# Side-chain swaps in an antibody against glycine cleavage system H protein

A loop lysine, in the motif that carries the lipoyl group in this protein family, is the landmark of our site on the glycine cleavage system H protein of Metamycoplasmataceae. The site also includes an acidic helix and an aromatic patch, and the binder is an antibody Fv. All structures and outcomes here come from prediction, with nothing measured at the bench.

Target: MKKFANYLIVEKENNDYIVSMSPELQDDIGSVWYLKLHEEKSDVSAGEVIIDLEASKTIASIKVPLSGKIIEWNKEAVETPKDLSSASRDKNWLVKMTNVDPKEFENLEDY

Starting design: VH: QVQLVQSGAEVKKPGSSVKVSCKASGGTFSDLNIHWVRQAPGQGLEWMGGILLFLEAIDYNQRFKGRVTITADESTSTAYMELSSLRSEDTAVYYCARNAGRGEEISTIAYWGQGTLVTVSS VL: DIVMTQTPLSLSVTPGQPASISCRSSQSLDDEYGKGQLHWYLQKPGQSPQLLIYFVSKRASGVPDRFSGSGSGTDFTLKISRVEAEDVGVYYCMQDFQLPFTFGQGTKLEIK

The predicted pose of the binder on its target:
């Protein structure tokens, strides 16, 4: 089941939640050429900035769509920012989260 | 029902400024990308800049060299474009335009305001 | 800046006959999905522009199926299979692949 929040796709995988770029966000910002991961953050509240992007159409800040704990970052994208402009989920994912309230996930808009 | 309603026509002197308003109705204002496009008499279309309300980003066409300022007021669902240091060649119809909305298939400019004629003359 | 070049700039068509408008960009408009960031607008006399075709070939709501778009990379075409009187106006292609967004010069369509 895919959900849509903050221009991002959220999917439950096993007991974790994967947050990824959406085609809509990719259309709005264009080709990504630089990103900064706020890796110092672990426990986050919905709406906190976790990633800054620079792209061909604009500069954007990614706000986390759900409260929880970030347990994994797409660090390969720092070396290859164009991965975030890819259609492939293997490349365009952002963070993996745990400690997410399942009710808050279920309340998100279906994608 | 999507609507973009712009402020009325203006006559300005060279060297002054103009601020055009664009009131959006229908849907959620904070989900909109709002763009400004002008058209000089008998001429084509020229993109001036845009504000991406959800992403909180503002982008300008560098041709205007900092003469354009785009703002928005969420409480009134109104976007504004201010063009300063007016010249006679700035005489044009100024349009606001928007995307279809967040999550919609049409992510490009889809709906246009009625246009605002700005005449710059001495 | 990406330059958008339309041909022809003016077109006079007998009602019921086809029309074709070319738009060429100075660089590829294909995104990472292979989707062309190229759109078509019609400005009827005295009116604001209206979206006809988005992402090269997709018709906007309410646009008749006699309008079709095609192309990729740098070369794009708008076709009207049978021109009607209400089709008169100026047609613009536009790219939003990168800033600044740019339009073609326009193609004025008239009824002969």
């Amino acid at each position: 089941m895919k959900k849509f929040a903050n221009y991002l796709i959220v999917e439950k995988e096993n007991n974790d939640y994967i947050v990824s770029m959406s085609p809509e966000l990719q259309d709005d910002i264009g080709s990504v050429w630089y990103l900064k991961l706020h890796e110092e953050k672990s426990d986050v509240s919905a709406g906190e900035v976790i990633i800054d992007l620079e792209a061909s159409k604009t500069i954007a800040s990614i706000k986390v769509p759900l409260s929880g704990k970030i347990i994994e970052w797409n660090k390969e994208a720092v070396e290859t920012p164009k991965d975030l402009s890819s259609a492939s989920r293997d490349k365009n994912w952002l963070v993996k989260m745990t400690n997410v309230d399942p009710k808050e996930f279920e309340n998100l808009e279906d994608y | 029902q999507v609507q973009l309603v712009q402020s009325g026509a203006e006559v300005k002197k060279p060297g002054s400024s103009v601020k055009v308003s664009c009131k959006a109705s229908g849907g959620t204002f904070s989900d909109l990308n709002i763009h400004w496009v002008r058209q000089a008499p008998g001429q084509g279309l020229e993109w001036m800049g845009g504000i991406l309300l959800f992403l909180e980003a503002i982008d300008y066409n560098q041709r205007f060299k900092g003469r354009v300022t785009i703002t928005a007021d969420e409480s009134t669902s109104t976007a504004y474009m201010e063009l300063s240091s007016l010249r006679s060649e700035d005489t044009a119809v100024y349009y606001c335009a928007r995307n279809a909305g967040r999550g919609e298939e049409i992510s490009t400019i889809a709906y246009w305001g009625q246009g605002t004629l700005v005449t710059v003359s001495s | 800046d990406i330059v958008m070049t339309q041909t022809p700039l003016s077109l006079s068509v007998t009602p019921g006959q086809p029309a074709s408008i070319s738009c060429r960009s100075s660089q590829s408009l294909d995104d990472e999905y292979g989707k062309g960031q190229l759109h078509w607008y019609l400005q009827k006399p005295g009116q604001s522009p209206q979206l006809l075709i988005y992402f090269v070939s997709k018709r906007a709501s309410g646009v008749p199926d006699r309008f079709s778009g095609s192309g990729s990379g740098t070369d794009f075409t708008l076709k009207i299979s049978r021109v009607e009187a209400e089709d008169v106006g100026v047609y613009y292609c536009m790219q939003d692949f990168q800033l600044p967004f740019t339009f073609g010069q326009g193609t004025k369509l008239e009824i002969k």

The prefixes H: and L: mark the antibody's heavy and light chains, and unprefixed residues belong to the target. Numbering is sequential along each chain.

## H:p.Asp59Asn + L:p.Gly34Arg

H:Asp59 in CDR-H2 rests against Thr58 and hydrogen-bonds to it, while L:Gly34 in CDR-L1 has no steady partner. The variant ranks better than the start and becomes the running best. H:Asn59 keeps the Thr58 contacts, and L:Arg34 reaches Gly30 and hydrogen-bonds to Ser56. Elsewhere, H:Arg102 gains a salt bridge with Glu109. Filling empty space may help, but neither swap is tested alone.

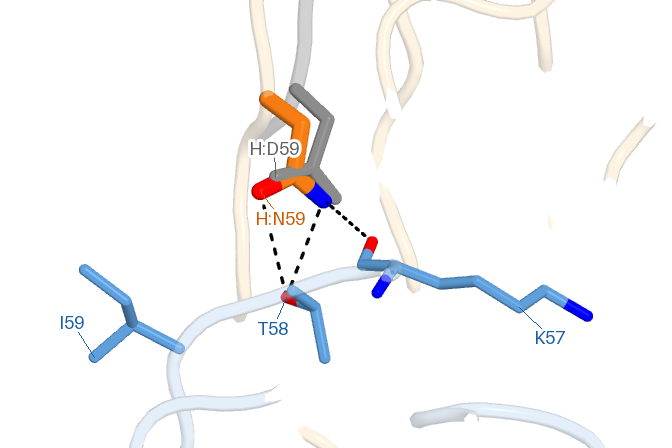
H:p.Asp59Asn near Thr58, with the old side chain gray, the new one orange and target residues blue. Throughout, dashed lines are the polar contacts of just the one model drawn; the text goes by what most predictions agree on, which may be fewer bonds.

## H:p.Gly103Glu + L:p.Arg34Phe

H:Gly103 in CDR-H3 grazes Glu24, and L:Arg34 spans Gly30 and Ser56. The ranking hardly moves, so the running best stays. H:Glu103 finds no lasting contact, while L:Phe34 lies against Gln26, Gly30, Ser31 and Ser85. Broader packing may offset the lost Ser56 hydrogen bond.

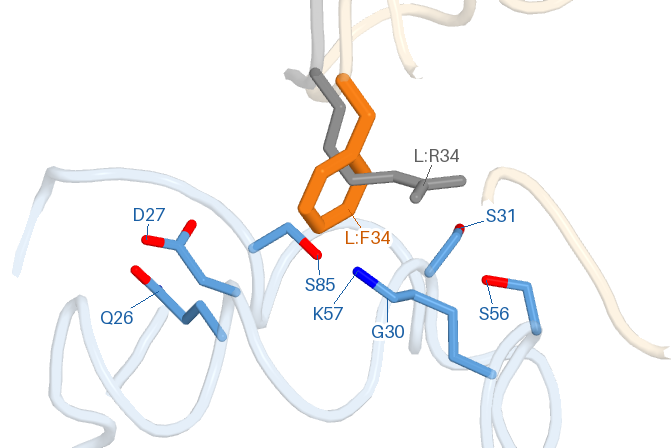
L:p.Arg34Phe among Gln26, Gly30, Ser31, Ser56 and Ser85.

## H:p.Asn33Ser + H:p.Asn59Tyr

H:Asn33 in CDR-H1 hydrogen-bonds to Asp28, as H:Asn59 does to Thr58. Replacing both is computed to be unfavorable. H:Ser33 loses touch with Asp28, and H:Tyr59 meets Thr58 without bonding to it. Either missing hydrogen bond could be responsible.

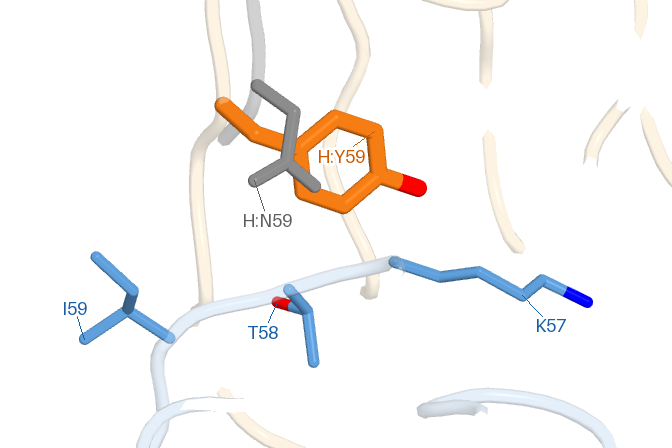
H:p.Asn59Tyr beside Lys57, Thr58 and Ile59.

## L:p.Tyr33Pro

In the running best, L:Tyr33 covers Lys82, Asp83, Ser85 and Ser86 and hydrogen-bonds to Asp83. With proline there, the design ranks worse. Only a faint contact with Ser85 remains, probably because proline has neither the reach nor the hydroxyl of tyrosine.

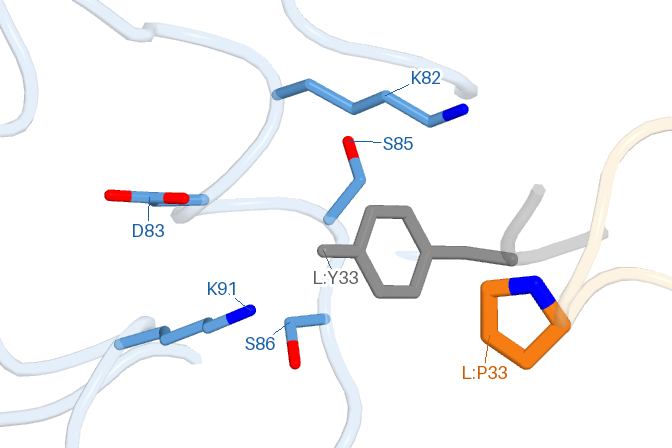
L:p.Tyr33Pro near Lys82, Asp83, Ser85 and Ser86.

## H:p.Asn59Asp + L:p.Tyr33Pro

The same swap of L:Tyr33, Asp83's partner, now accompanies a return to aspartate beside Thr58. This variant also ranks worse than the running best. H:Asp59 preserves the Thr58 contacts while L:Pro33 only brushes Ser85, so proline is the likelier cause.

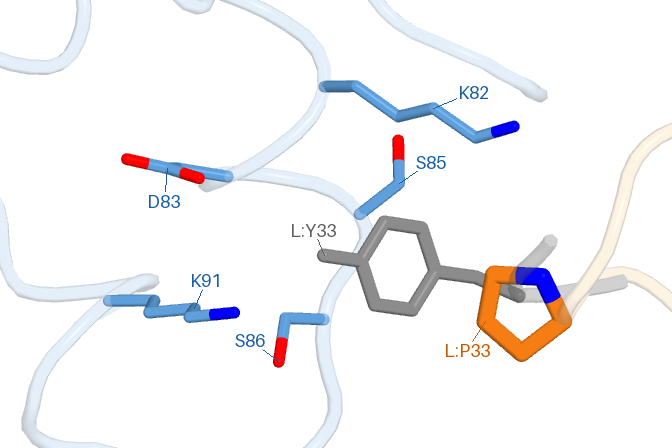
L:p.Tyr33Pro with Lys82, Asp83, Ser85, Ser86 and Lys91.

## H:p.Phe54Glu + L:p.Phe101Leu

H:Phe54 in CDR-H2 leans on Asn6 and Tyr7, and L:Phe101 in CDR-L3 on Lys57. The pair is computed to be roughly neutral and is not kept. H:Glu54 still meets Tyr7, whereas L:Leu101 lets go of Lys57. Neither phenyl ring seems essential.

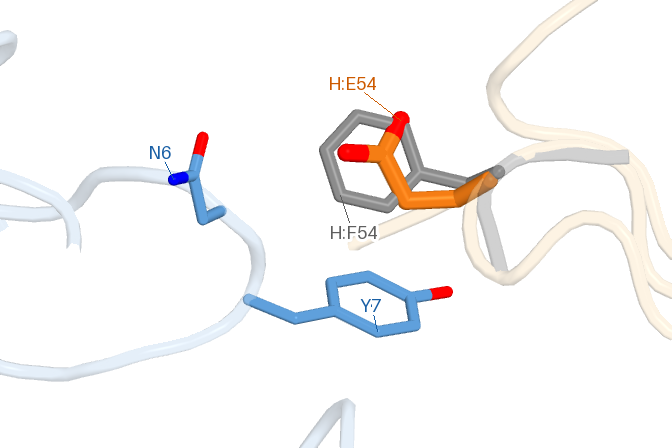
H:p.Phe54Glu beside Asn6 and Tyr7.

## H:p.Ser107Tyr + L:p.Asp96Lys

H:Ser107 in CDR-H3 lightly touches Asp27, and L:Asp96 in CDR-L3 just reaches Lys57. The computed result is unfavorable. H:Tyr107 packs against Glu24 and Asp27, and L:Lys96 gains a salt bridge with Asp27 and a backbone hydrogen bond with Lys57. However, L:Lys96 and L:Arg34 now put positive charge near Lys57, and L:Phe97 loses its backbone bond to Ser56. These costs may outweigh the gains.

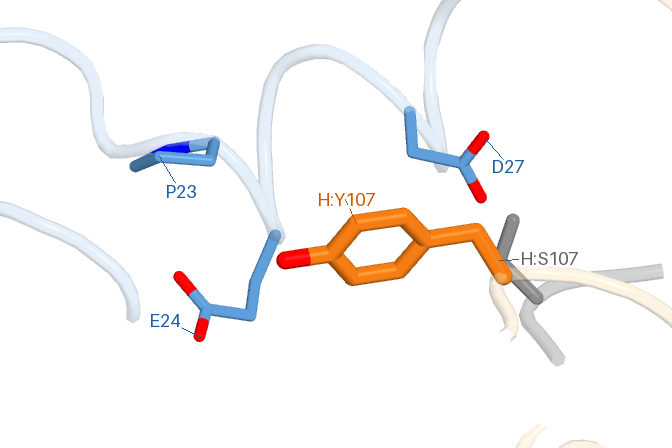
H:p.Ser107Tyr near Pro23, Glu24 and Asp27.

## H:p.Glu56Arg + H:p.Gly103Tyr

H:Glu56 forms a salt bridge with Lys63, and H:Gly103 skims Glu24. The variant ranks about level, leaving the running best in place. H:Arg56 faces Lys63 with a like charge, while H:Tyr103 contacts Phe4 and hydrogen-bonds to Glu109. A loss and a gain may be cancelling.

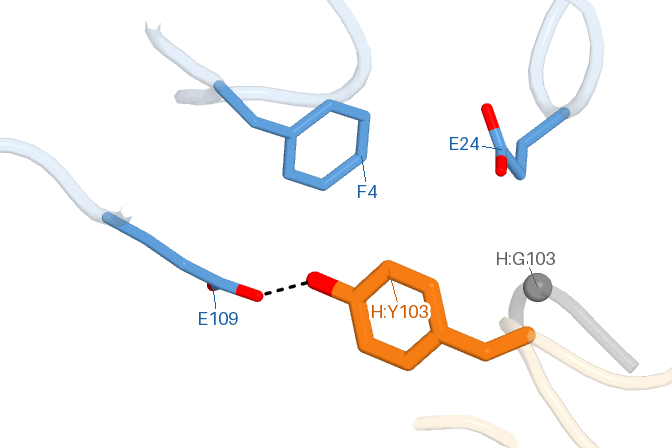
H:p.Gly103Tyr among Phe4, Glu24 and Glu109.

## H:p.Asn59Leu + L:p.Phe101Glu

H:Asn59 bonds to Thr58, and L:Phe101 rests on neighboring Lys57. Together these swaps rank worse. H:Leu59 only grazes those residues, and L:Glu101 forms no salt bridge despite its suitable charge. Hydrogen bonds from L:Arg34 and L:Phe97 to Ser56 also vanish, suggesting a poorer fit around the lysine loop.

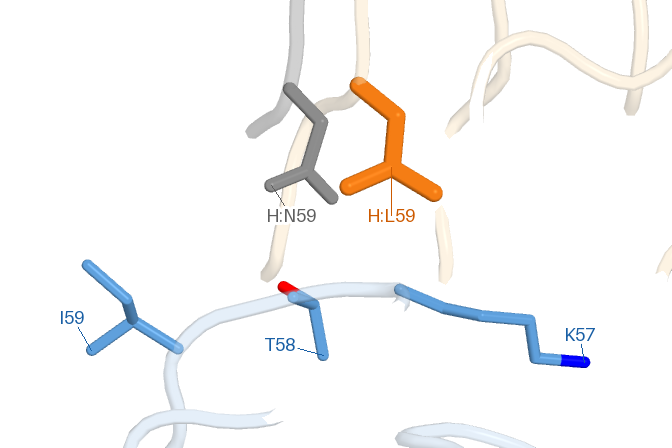
H:p.Asn59Leu beside Lys57, Thr58 and Ile59.

## H:p.Leu52Ile + L:p.Arg34Tyr

H:Leu52 in CDR-H2 sits against Asp28 and Thr58, while L:Arg34 touches Gly30 and bonds to Ser56. This pair is computed to be favorable and gives the new running best. H:Ile52 keeps the same partners. L:Tyr34 covers the surface that phenylalanine did, adding hydrogen bonds to Ser85 and the backbone of Gln26 and Gly30. Its hydroxyl plausibly makes the difference, though isoleucine may contribute.

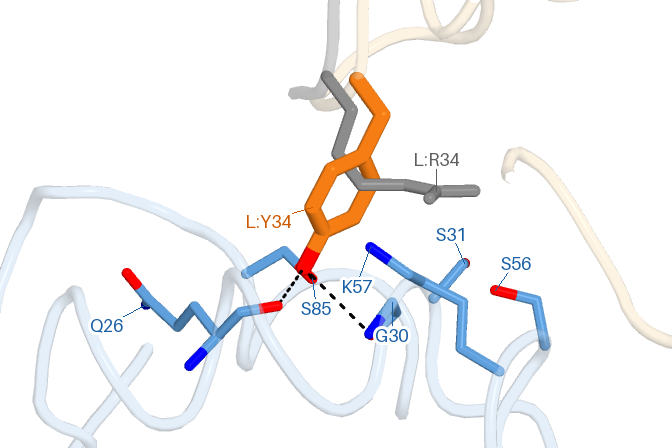
L:p.Arg34Tyr among Gln26, Gly30, Ser31 and Ser85.

## H:p.Leu55Phe

H:Leu55 in CDR-H2 nestles against Tyr7 and Leu25. Phenylalanine ranks worse. It touches the same residues, but the salt bridge from H:Glu56 to Lys63 disappears. The ring may crowd the loop, although an earlier variant loses that bridge without a net cost, so the contacts leave the cause unclear.

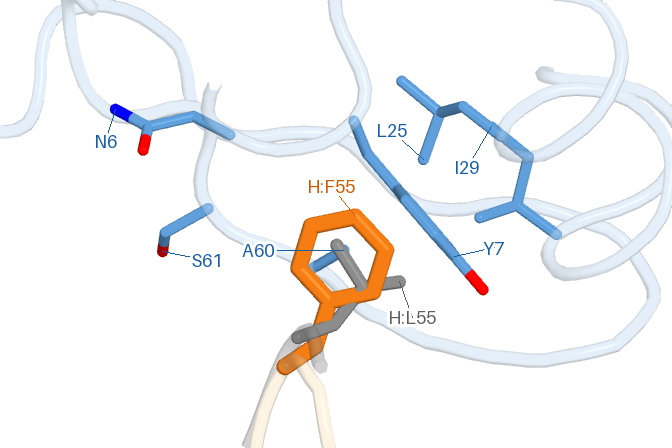
H:p.Leu55Phe near Tyr7, Leu25, Ile29 and Ala60.

## L:p.Tyr34Thr

L:Tyr34 links Gln26, Gly30, Ser31 and Ser85. The swap to threonine is computed to be unfavorable. L:Thr34 reaches only Gly30, and adjacent L:Tyr33 loses Asp83. A hydroxyl on a short side chain apparently cannot stand in for one at the tip of a ring.

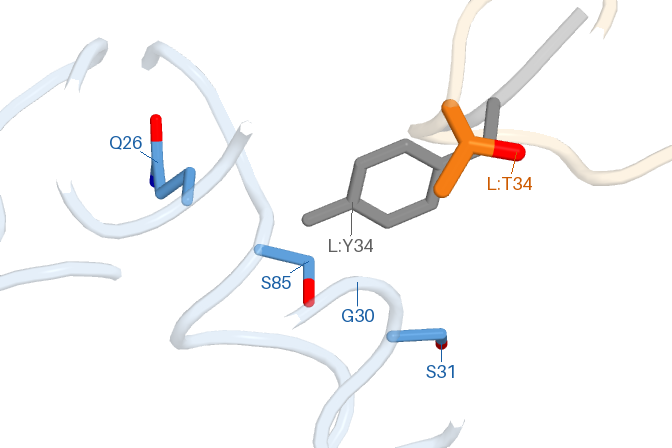
L:p.Tyr34Thr with Gln26, Gly30, Ser31 and Ser85.

## H:p.Phe54His

H:Phe54 now contacts Phe4, Asn6 and Tyr7. Histidine ranks better and is carried into the running best. It stays against Tyr7 and adds a hydrogen bond to Asp28. Meanwhile, H:Asp31 bonds to Tyr7, and H:Leu55 trades Tyr7 for Ala60. The likely advantage is a ring that can both pack and donate a hydrogen bond to a carboxylate.

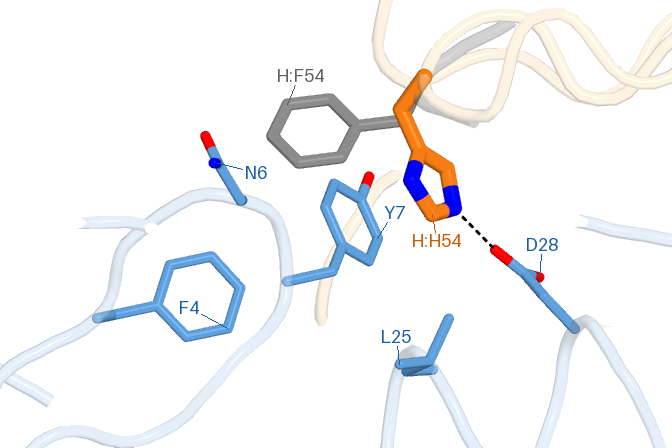
H:p.Phe54His among Phe4, Asn6, Tyr7 and Asp28.

## H:p.Gly103Asn

H:Gly103 makes only glancing contact with Glu24. Asparagine leaves the ranking essentially unchanged and is set aside. Its contact is equally faint, so it probably adds little to the interface.

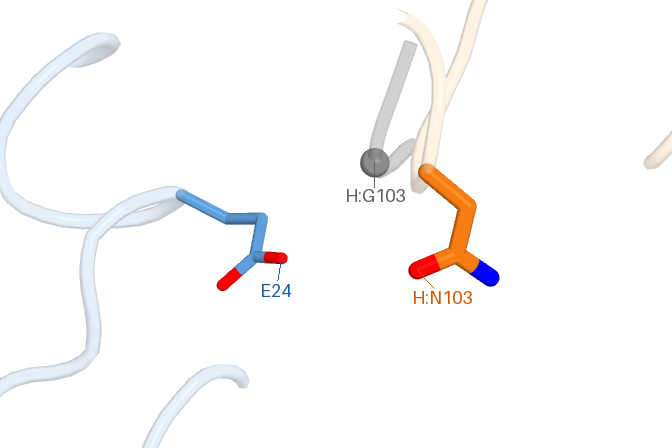
H:p.Gly103Asn beside Glu24.

## H:p.His54Val + L:p.Tyr34Leu

H:His54 engages Tyr7 and Asp28, while L:Tyr34 bonds to Gln26, Gly30 and Ser85. The doubly aliphatic variant ranks worse. H:Val54 retains only Tyr7, and L:Leu34 only Gly30. New light-chain salt bridges to Asp27 and Lys57 apparently cannot repay the lost hydrogen bonds and packing.

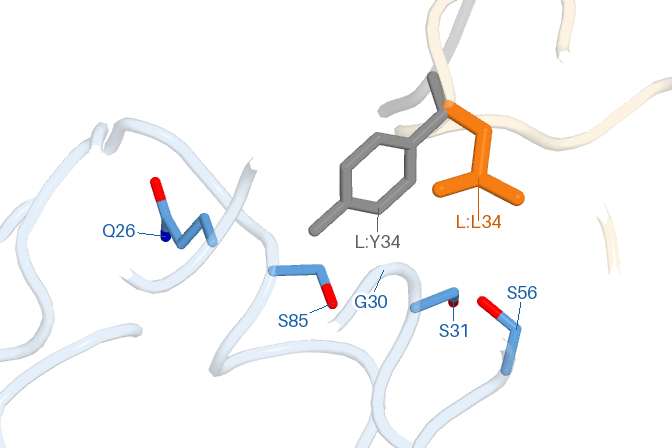
L:p.Tyr34Leu near Gln26, Gly30, Ser31 and Ser85.

## L:p.Leu99Val

L:Leu99 in CDR-L3 lies against Lys57 and shares a backbone-to-backbone hydrogen bond with Ser56. Valine is computed to be about neutral, and leucine stays. Both interactions survive, presumably because neither depends much on the side chain's exact shape.

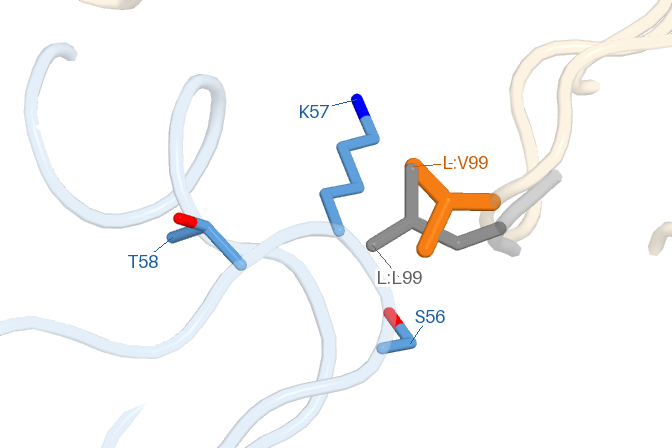
L:p.Leu99Val beside Ser56, Lys57 and Thr58.

## H:p.Leu52Ile + H:p.Phe54His + H:p.Asp59Asn + L:p.Gly34Tyr

These accumulated swaps define the overall best design, which ranks far better than the start and has a confidently predicted interface.

Final design: VH: QVQLVQSGAEVKKPGSSVKVSCKASGGTFSDLNIHWVRQAPGQGLEWMGGIILHLEAINYNQRFKGRVTITADESTSTAYMELSSLRSEDTAVYYCARNAGRGEEISTIAYWGQGTLVTVSS VL: DIVMTQTPLSLSVTPGQPASISCRSSQSLDDEYYKGQLHWYLQKPGQSPQLLIYFVSKRASGVPDRFSGSGSGTDFTLKISRVEAEDVGVYYCMQDFQLPFTFGQGTKLEIK

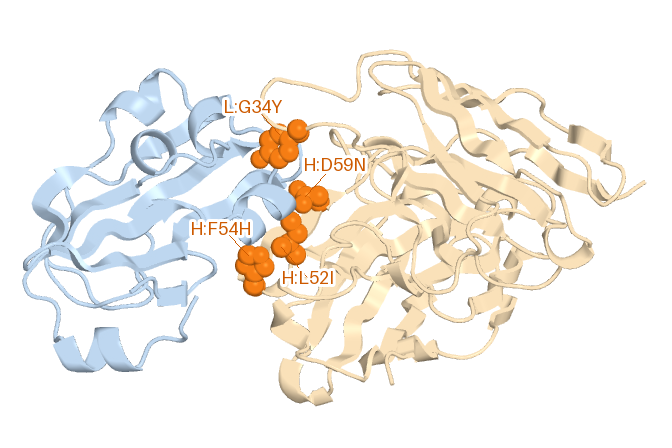
The whole final complex, with the target pale blue, the binder pale orange and side chains that differ from the start as orange spheres.

## What this target wants from a binder

The predictions favor rings that also form hydrogen bonds: L:Tyr33 at Asp83, L:Tyr34 between Gln26, Gly30 and Ser85, and H:His54 between Tyr7 and Asp28. Single swaps support each, along with leucine over phenylalanine at H:55.

Paired swaps suggest, less firmly, keeping H:Asn33 for Asp28, a small hydrogen-bonding residue at H:59 for Thr58, and a branched aliphatic residue at H:52 between them. H:103 and L:99 appear tolerant.

The predictions disfavor proline at L:33 and threonine or leucine at L:34. They also hint at avoiding added positive charge at L:96, beside Lys57, and swaps that disturb the backbone hydrogen bonding with Ser56.